Researcher: The target is a phosphohistidine phosphatase from Actinophytocola: MDRILVVVRHAKSDWQHDLVDEERPLAPRGRREAPLIGPWVAANVGDLDLVVCSTAVRTRETLALSGLAAATTRFDERVYAAAYQDLMSVLDEVPDDVARTAVIGHNPGLSDLVRVLTNEPVELKTAAVAVLTWRGGWPDVWSRRASLVSHATLRG

The starting binder is a nanobody: QVQLVESGGGLVQAGGSLRLSCAVSGRTFGISAIGWFRQAPGKEREFVATIIVKYDVPLYADSVKGRFTISRDTAKNMVFLQMNSLKIEDTALYYCAVQAKRSEEYSLRASGYDYWGQGTQVTVSS

Predicted complex (target, then binder):
């Protein structure tokens, strides 16, 4: 059985002097562009079984505006500012009956994850989406043998 | 025990708007998500929208995205569904539902919701 991983970098975020990093919200451009993500995923991937979202405000706002929906949504603090190995550990835990998972997270970990899994020189900008596939289960993410099916940077 | 009472349903012409309300009472501690489902005759109950309480994140079914907005008034324990640009296919009995399990996983399936209202009818005519 093939697995599909949809990697979503949050939309453009805003800087505010007095906010801790986890609390930074989306910028106006990010709020305009986040809604483009869900329709793109629906057209290029279809229905999702699971969404795993970082607990940061900017990723939660990206999810809320994106229109991404799955049978189950999980918020996971390990995705916040994760290294790619942390992301692989999160993916390893995905239930065996889940075929299609999206992860909404941050760079550099998301770009590193795509590069490590696929050997493609992809750099994810804000509101970028990459679609990866491999044969086997979620623990086979450690085998680093995914293919990059498609990717886009959503701009409005 | 959580009790849910829906209101605001009715007859509306296509292209029109309605606002549904859900009053939430009883043991409201531990509520993790409050949402709306709908059921047309002869069809299964389907997800419409939910709001994740801890993170204040709304999630929508593809069929209603951009047209429906879920919101809540925490002080009054009320949840609302603003339905704009209504279509004939939006005709259904609309249910308010609550997920009461403490979890970082939130379902969009009816089976993930523990308490249900009796429903309010929305009928969209051409």
């Amino acid at each position: 059985m093939d697995r599909i991983l949809v990697v979503v970098r949050h939309a453009k975020s805003d800087w505010q002097h007095d906010l801790v990093d986890e609390e930074r919200p989306l910028a106006p451009r990010g709020r305009r562009e986040a809604p483009l993500i869900g329709p793109w995923v629906a057209a290029n991937v279809g229905d999702l079984d699971l969404v795993v979202c970082s607990t940061a405000v900017r990723t939660r706002e990206t999810l809320a505006l994106s229109g991404l929906a799955a049978a189950t949504t999980r918020f996971d603090e390990r995705v916040y500012a994760a290294a790619y190995q942390d992301l692989m550990s999160v993916l390893d835990e995905v239930p065996d009956d889940v075929a299609r998972t999206a992860v909404i997270g941050h760079n550099p970990g998301l770009s590193d994850l795509v590069r490590v899994l696929t050997n493609e020189p992809v750099e994810l900008k804000t509101a970028a989406v990459a679609v990866l596939t491999w044969r086997g289960g979620w623990p086979d993410v450690w085998s680093r043998r995914a293919s990059l099916v498609s990717h886009a940077t959503l701009r409005g | 025990q959580v009790q849910l009472v829906e209101s605001g349903g009715g007859l509306v012409q296509a292209g029109g708007s309605l606002r549904l309300s859900c009053a939430v009472s009883g043991r409201t501690f531990g509520i993790s998500a409050i949402g709306w489902f709908r059921q047309a005759p002869g069809k299964e109950r389907e997800f419409v929208a939910t709001i994740i309480v801890k993170y204040d994140v709304p999630l929508y079914a593809d069929s209603v995205k951009g047209r429906f907005t879920i919101s809540r008034d925490t002080a009054k324990n009320m949840v609302f569904l603003q339905m704009n640009s209504l279509k004939i296919e939006d005709t259904a009995l609309y249910y308010c539902a609550v997920q009461a399990k403490r979890s970082e996983e939130y379902s969009l399936r009816a089976s993930g919701y523990d308490y249900w209202g009796q429903g309010t009818q929305v009928t969209v005519s051409s």

How does it sit?

Modeller: The structures and binding effects discussed here are computed predictions, not experimental findings. Numbering is sequential along each chain, with no antibody scheme.

CDR3 runs along a target strand and its preceding loop, with binder E104, Y106 and L108 making backbone hydrogen bonds to target F75, T73 and A71, respectively. Binder I52, Y55 and V57 in CDR2 join Y106 around target F75, while binder P58 rests on the target helix at A64. In the framework, K65 meets target G67, and D62 lies near the similarly charged target D47.

Researcher: In the first round, does L59P in CDR2 bring about stronger binding than the starting design, our reference?

Modeller: No, predicted binding weakens sharply. The leucine grazes target L63, L68 and T73, and the variant has no reliable placement. Proline restricts the backbone and lacks an amide hydrogen, so it may distort this stretch.

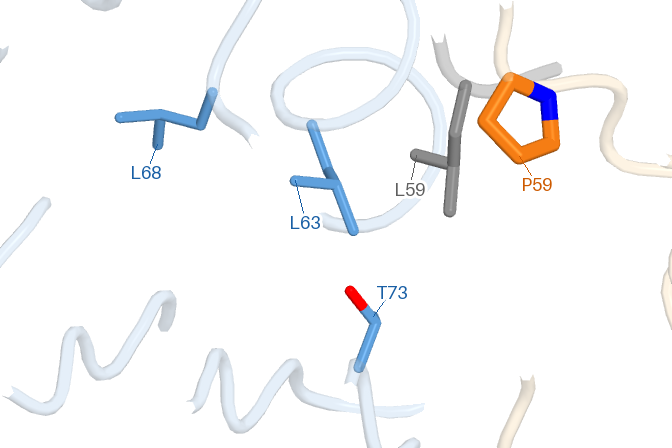
L59P beside target L63, L68 and T73, with the old side chain gray, the new one orange and target residues blue. Dashes in these pictures mark polar contacts in a single prediction; the text follows the consensus of the predictions, so the two can differ.

Researcher: Does the CDR3 variant E105D/L108R bind less or more avidly than the reference?

Modeller: More avidly, by prediction, and it becomes the reference. The shorter D105 keeps its packing against target T72 and R74 and adds a salt bridge to R74. Binder R108 retains the backbone pairing with target A71 and adds hydrogen bonds to the backbone of target L68 and A70, which leucine's side chain cannot make. Either substitution could explain the gain.

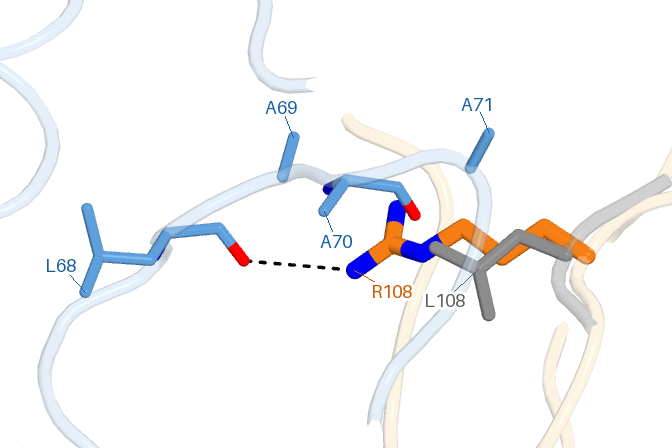
L108R beside target L68, A69, A70 and A71.

Researcher: What would you anticipate from L59S/S107W/R108V?

Modeller: A steep decline in predicted binding. Valine cannot reproduce the arginine's side-chain hydrogen bonds, tryptophan adds bulk near target A71, and serine removes a hydrophobic group near target T73. No dependable pose emerges, and the three effects cannot be separated.

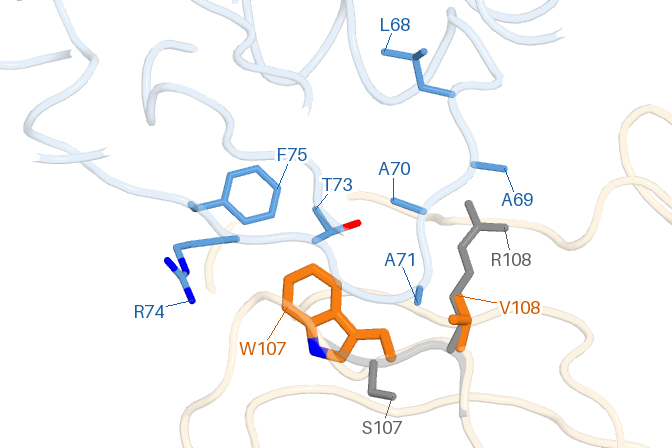
R108V and S107W laid onto the earlier pose, near target L68 to A71 and T73 to F75.

Researcher: Does Y55Q/V57Y retain less affinity than the reference?

Modeller: Yes, it is predicted to retain far less. Both original CDR2 residues lie against target R60 and F75, and Y55 also reaches target T55. Losing one ring and inserting another nearby may spoil that fit, though the variant's placement is uncertain.

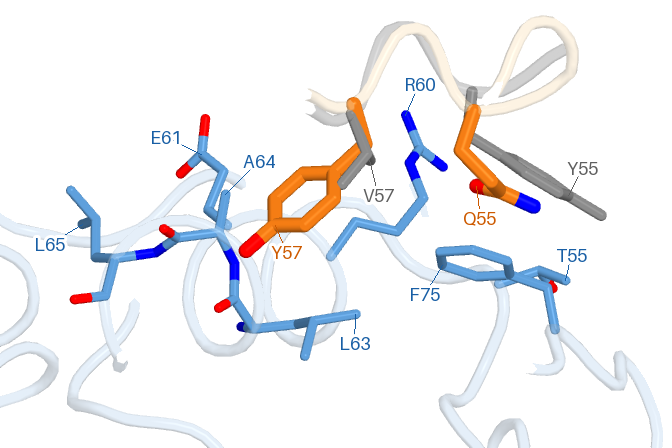
V57Y and Y55Q laid onto the earlier pose, with target residues including T55, R60 and F75.

Researcher: Does E104L in CDR3 strengthen binding?

Modeller: No, modelled binding weakens greatly. E104 pairs with target F75 through its backbone, which leucine could in principle also do, yet the variant finds no convincing pose. The contacts do not explain this.

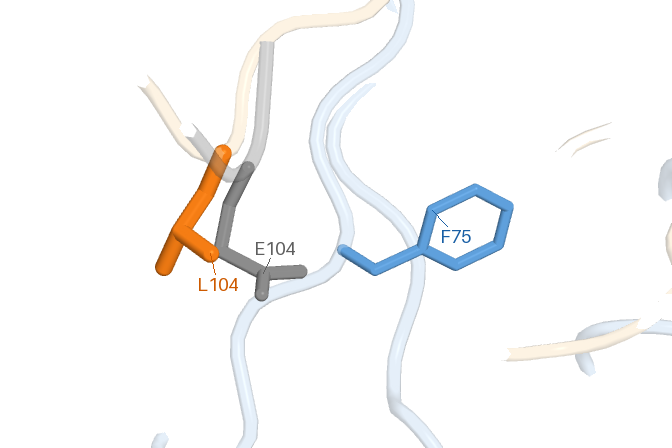
E104L beside target F75.

Researcher: Does Y55H alone bind less or more avidly?

Modeller: Far less avidly, the prediction says. With no trustworthy pose, I can only infer that histidine's smaller, more polar ring is a poor replacement for tyrosine across target T55, R60 and F75.

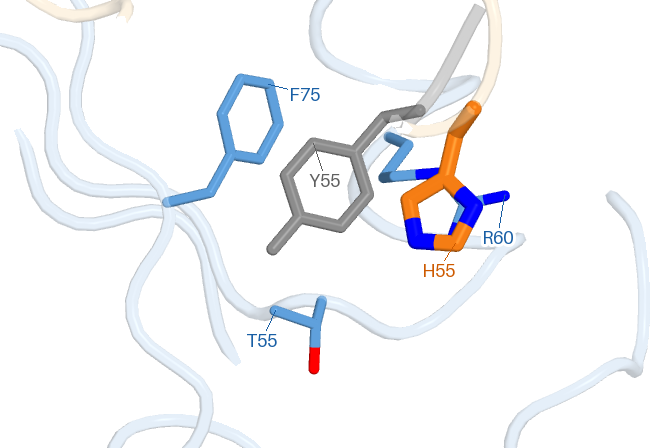
Y55H laid onto the earlier pose, beside target T55, R60 and F75.

Researcher: What outcome would you expect from K101A/R108S/R109L in CDR3?

Modeller: A large improvement in predicted binding, making this the reference, with D105 carried along. S108 gives up the arginine's bond to target L68 but still bonds to the backbone of target A70 and A71. Both S108 and L109 pack against target A71, which R109 only brushed. Binder position 101 has no persistent contact before or after. A compact polar residue beside a hydrophobic one may suit this alanine-rich loop, but three positive charges also disappear, and no substitution is isolated.

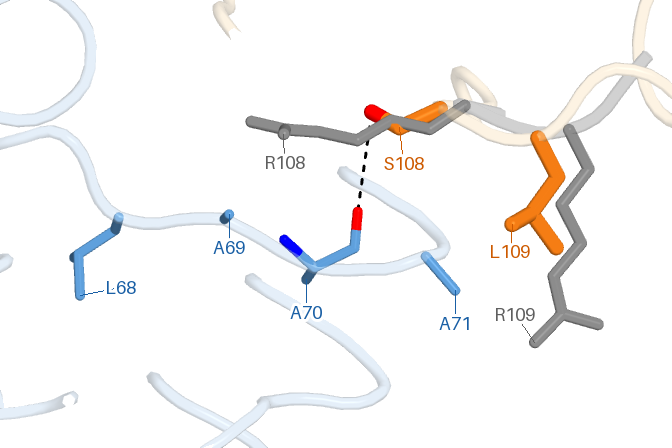
R108S and R109L beside target L68 to A71.

Researcher: Does Y55H/V57F/P58Y retain less affinity than this reference?

Modeller: Yes, its computed affinity is much lower. The original trio covers target T55, R60, A64 and F75, and the backbone of binder Y55 bonds to target R60. The variant cannot be placed reliably. Two larger rings may crowd the helix, although Y55H was already damaging alone.

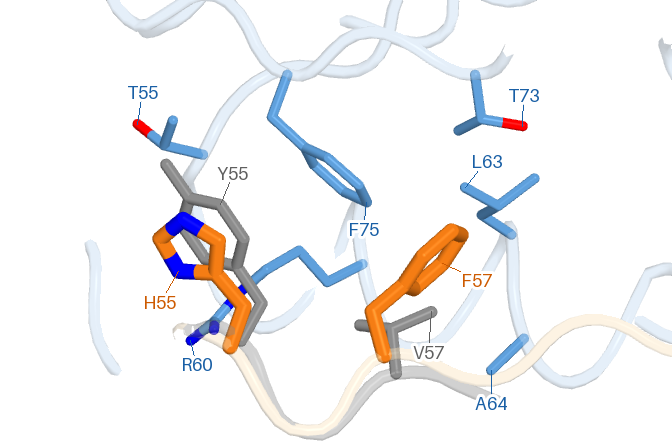
V57F and Y55H laid onto the earlier pose, with target residues including R60, A64 and F75.

Researcher: Does S108L/L109R bring about stronger binding?

Modeller: No, predicted binding falls a long way. This restores both starting residues. L108 keeps the backbone pairing with target A71 but merely packs against target A70, where serine made a hydrogen bond, and R109 hardly reaches target A71. So the S108/L109 pair appears to matter even with A101 retained.

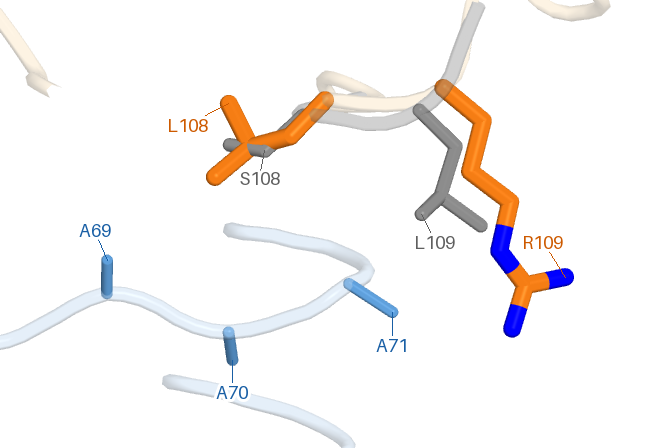
S108L and L109R beside target A69, A70 and A71.

Researcher: Does S32G in CDR1 bind less or more avidly?

Modeller: More avidly in the model, so it joins the reference. Neither residue makes a lasting target contact, but binder V57 gains packing against target L63. Glycine's flexibility might let neighbouring CDR2 settle closer, an indirect effect the contacts cannot establish.

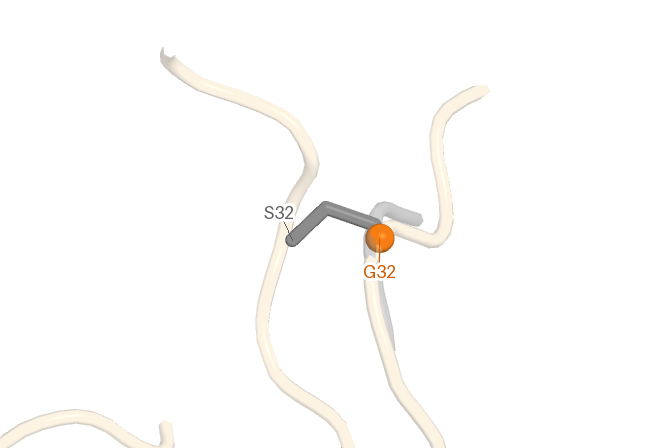
S32G, with no target residue close enough to be drawn.

Researcher: What would you anticipate from V57A/A100L?

Modeller: A large decline in expected binding. V57 nestles among target R60, L63, A64 and F75, whereas alanine holds none of them. The binder shifts, and its P58 and K65 lose target A64 and G67. Lost valine packing is a plausible cause, though L100 in CDR3, which like A100 has no stable target contact, could act indirectly.

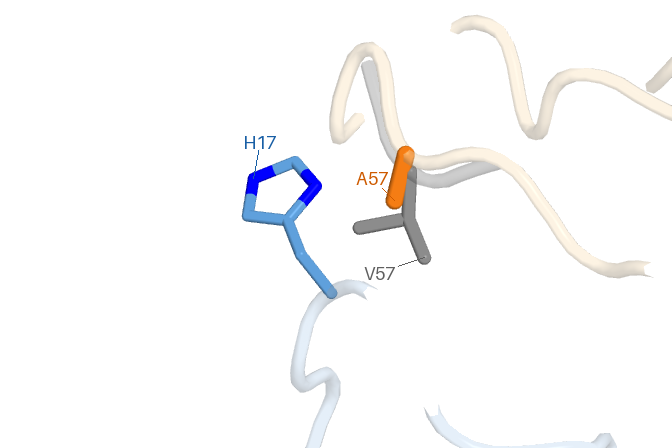
V57A with target H17, the old binder laid onto the new pose.

Researcher: Does L59A retain less affinity?

Modeller: Yes, far less is predicted. In this reference L59 packs against target L63 and T73, while alanine only skims target A69. Binder Y55 loses its contact with target T55 and its bond to target R60, and binder K65 loses target G67. New packing by binder I52 and S108 apparently cannot compensate. Leucine's reach probably helps span helix and strand.

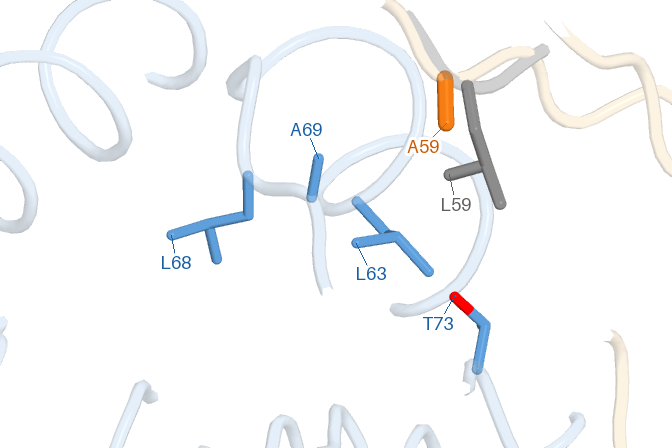
L59A beside target L63, L68, A69 and T73.

Researcher: Does V57A/L59P/E104Q produce stronger binding?

Modeller: No, computed binding is far weaker, with no credible pose. Two side chains that meet target L63 are replaced, and L59P was already harmful alone. That leaves the effect of glutamine, at the position paired with target F75, unknown.

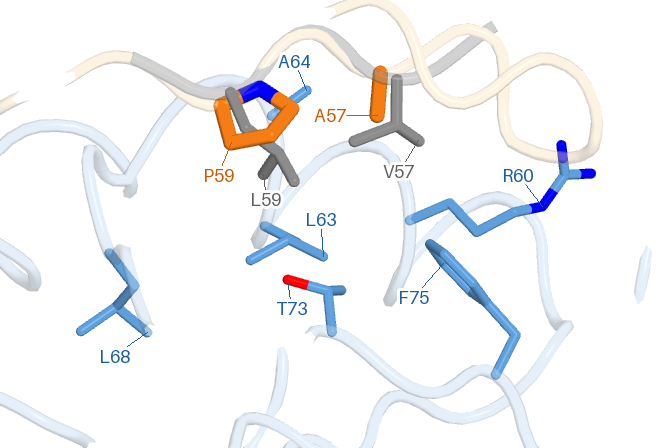
V57A and L59P laid onto the earlier pose, with target residues including L63, T73 and F75.

Researcher: Does P58Q/L109K bind less or more avidly?

Modeller: About equally avidly, by prediction, so the reference stays. Packing by binder 58 on target A64 and by binder 109 on target A71 fades to glancing contact. Those contacts may be dispensable, which hints that position 108 mattered more in S108L/L109R.

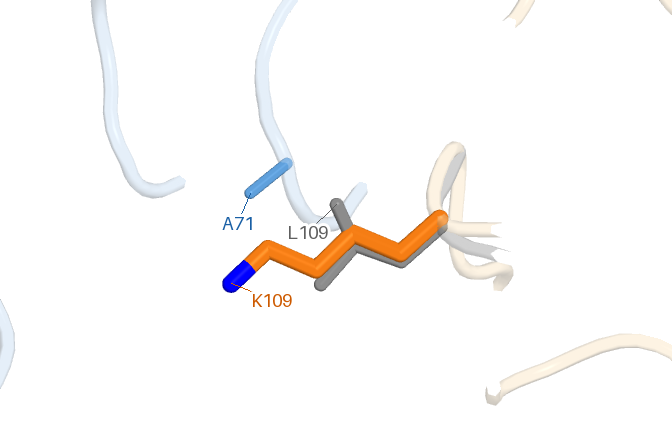
L109K beside target A71.

Researcher: What would you expect from I52F in CDR2?

Modeller: A major decline in predicted binding. Phenylalanine keeps contact with target F75 and adds target T73, but binder L59 leaves target L63 and T73 for A69. The larger ring seems to displace the leucine, and a new bond from binder S108 to the backbone of target A71 does not offset that.

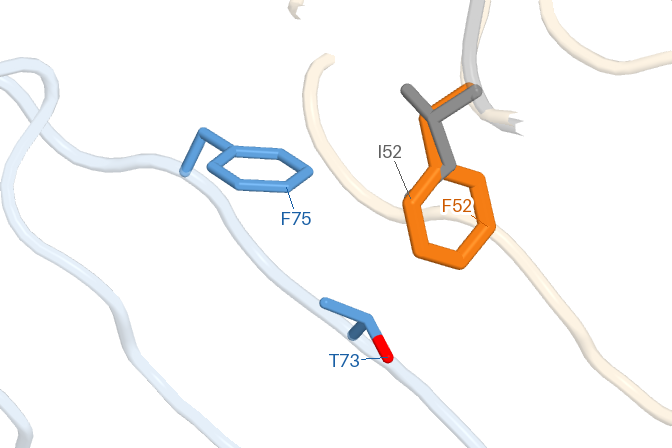
I52F beside target T73 and F75.

Researcher: Which design comes out best overall?

Modeller: The one carrying S32G/K101A/E105D/L108S/R109L, which has a confidently modelled interface and is predicted to bind far better than the start: QVQLVESGGGLVQAGGSLRLSCAVSGRTFGIGAIGWFRQAPGKEREFVATIIVKYDVPLYADSVKGRFTISRDTAKNMVFLQMNSLKIEDTALYYCAVQAARSEDYSSLASGYDYWGQGTQVTVSS

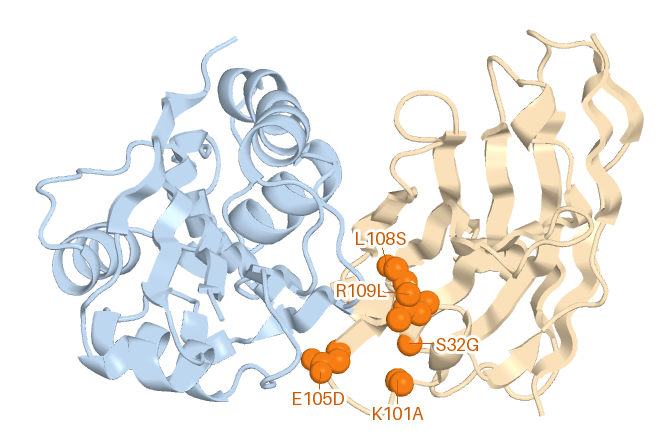
The final complex, with the target pale blue, the binder pale orange and side chains that differ from the start as orange spheres.

Researcher: What does this target want from a binder?

Modeller: The predictions favor closely fitted hydrophobic packing over target F75 and the neighbouring helix. In the binder, that means isoleucine at 52, tyrosine at 55, valine at 57 and leucine at 59, with glycine at 32 apparently helping indirectly.

They also favor backbone pairing from binder E104, Y106 and S108 along target F75, T73 and A71. Aspartate at 105 facing target R74 and a small hydrogen-bond donor at 108 accompany the gains, though neither was changed alone. Binder 58 and 109 look more tolerant, accepting glutamine and lysine together.

They argue against enlarging binder 52, putting histidine at 55, shortening 59 or making it proline, and putting leucine at 104. Resizing 57 and placing a hydrophobic residue at 108 also look unfavorable, although that evidence comes only from combined substitutions.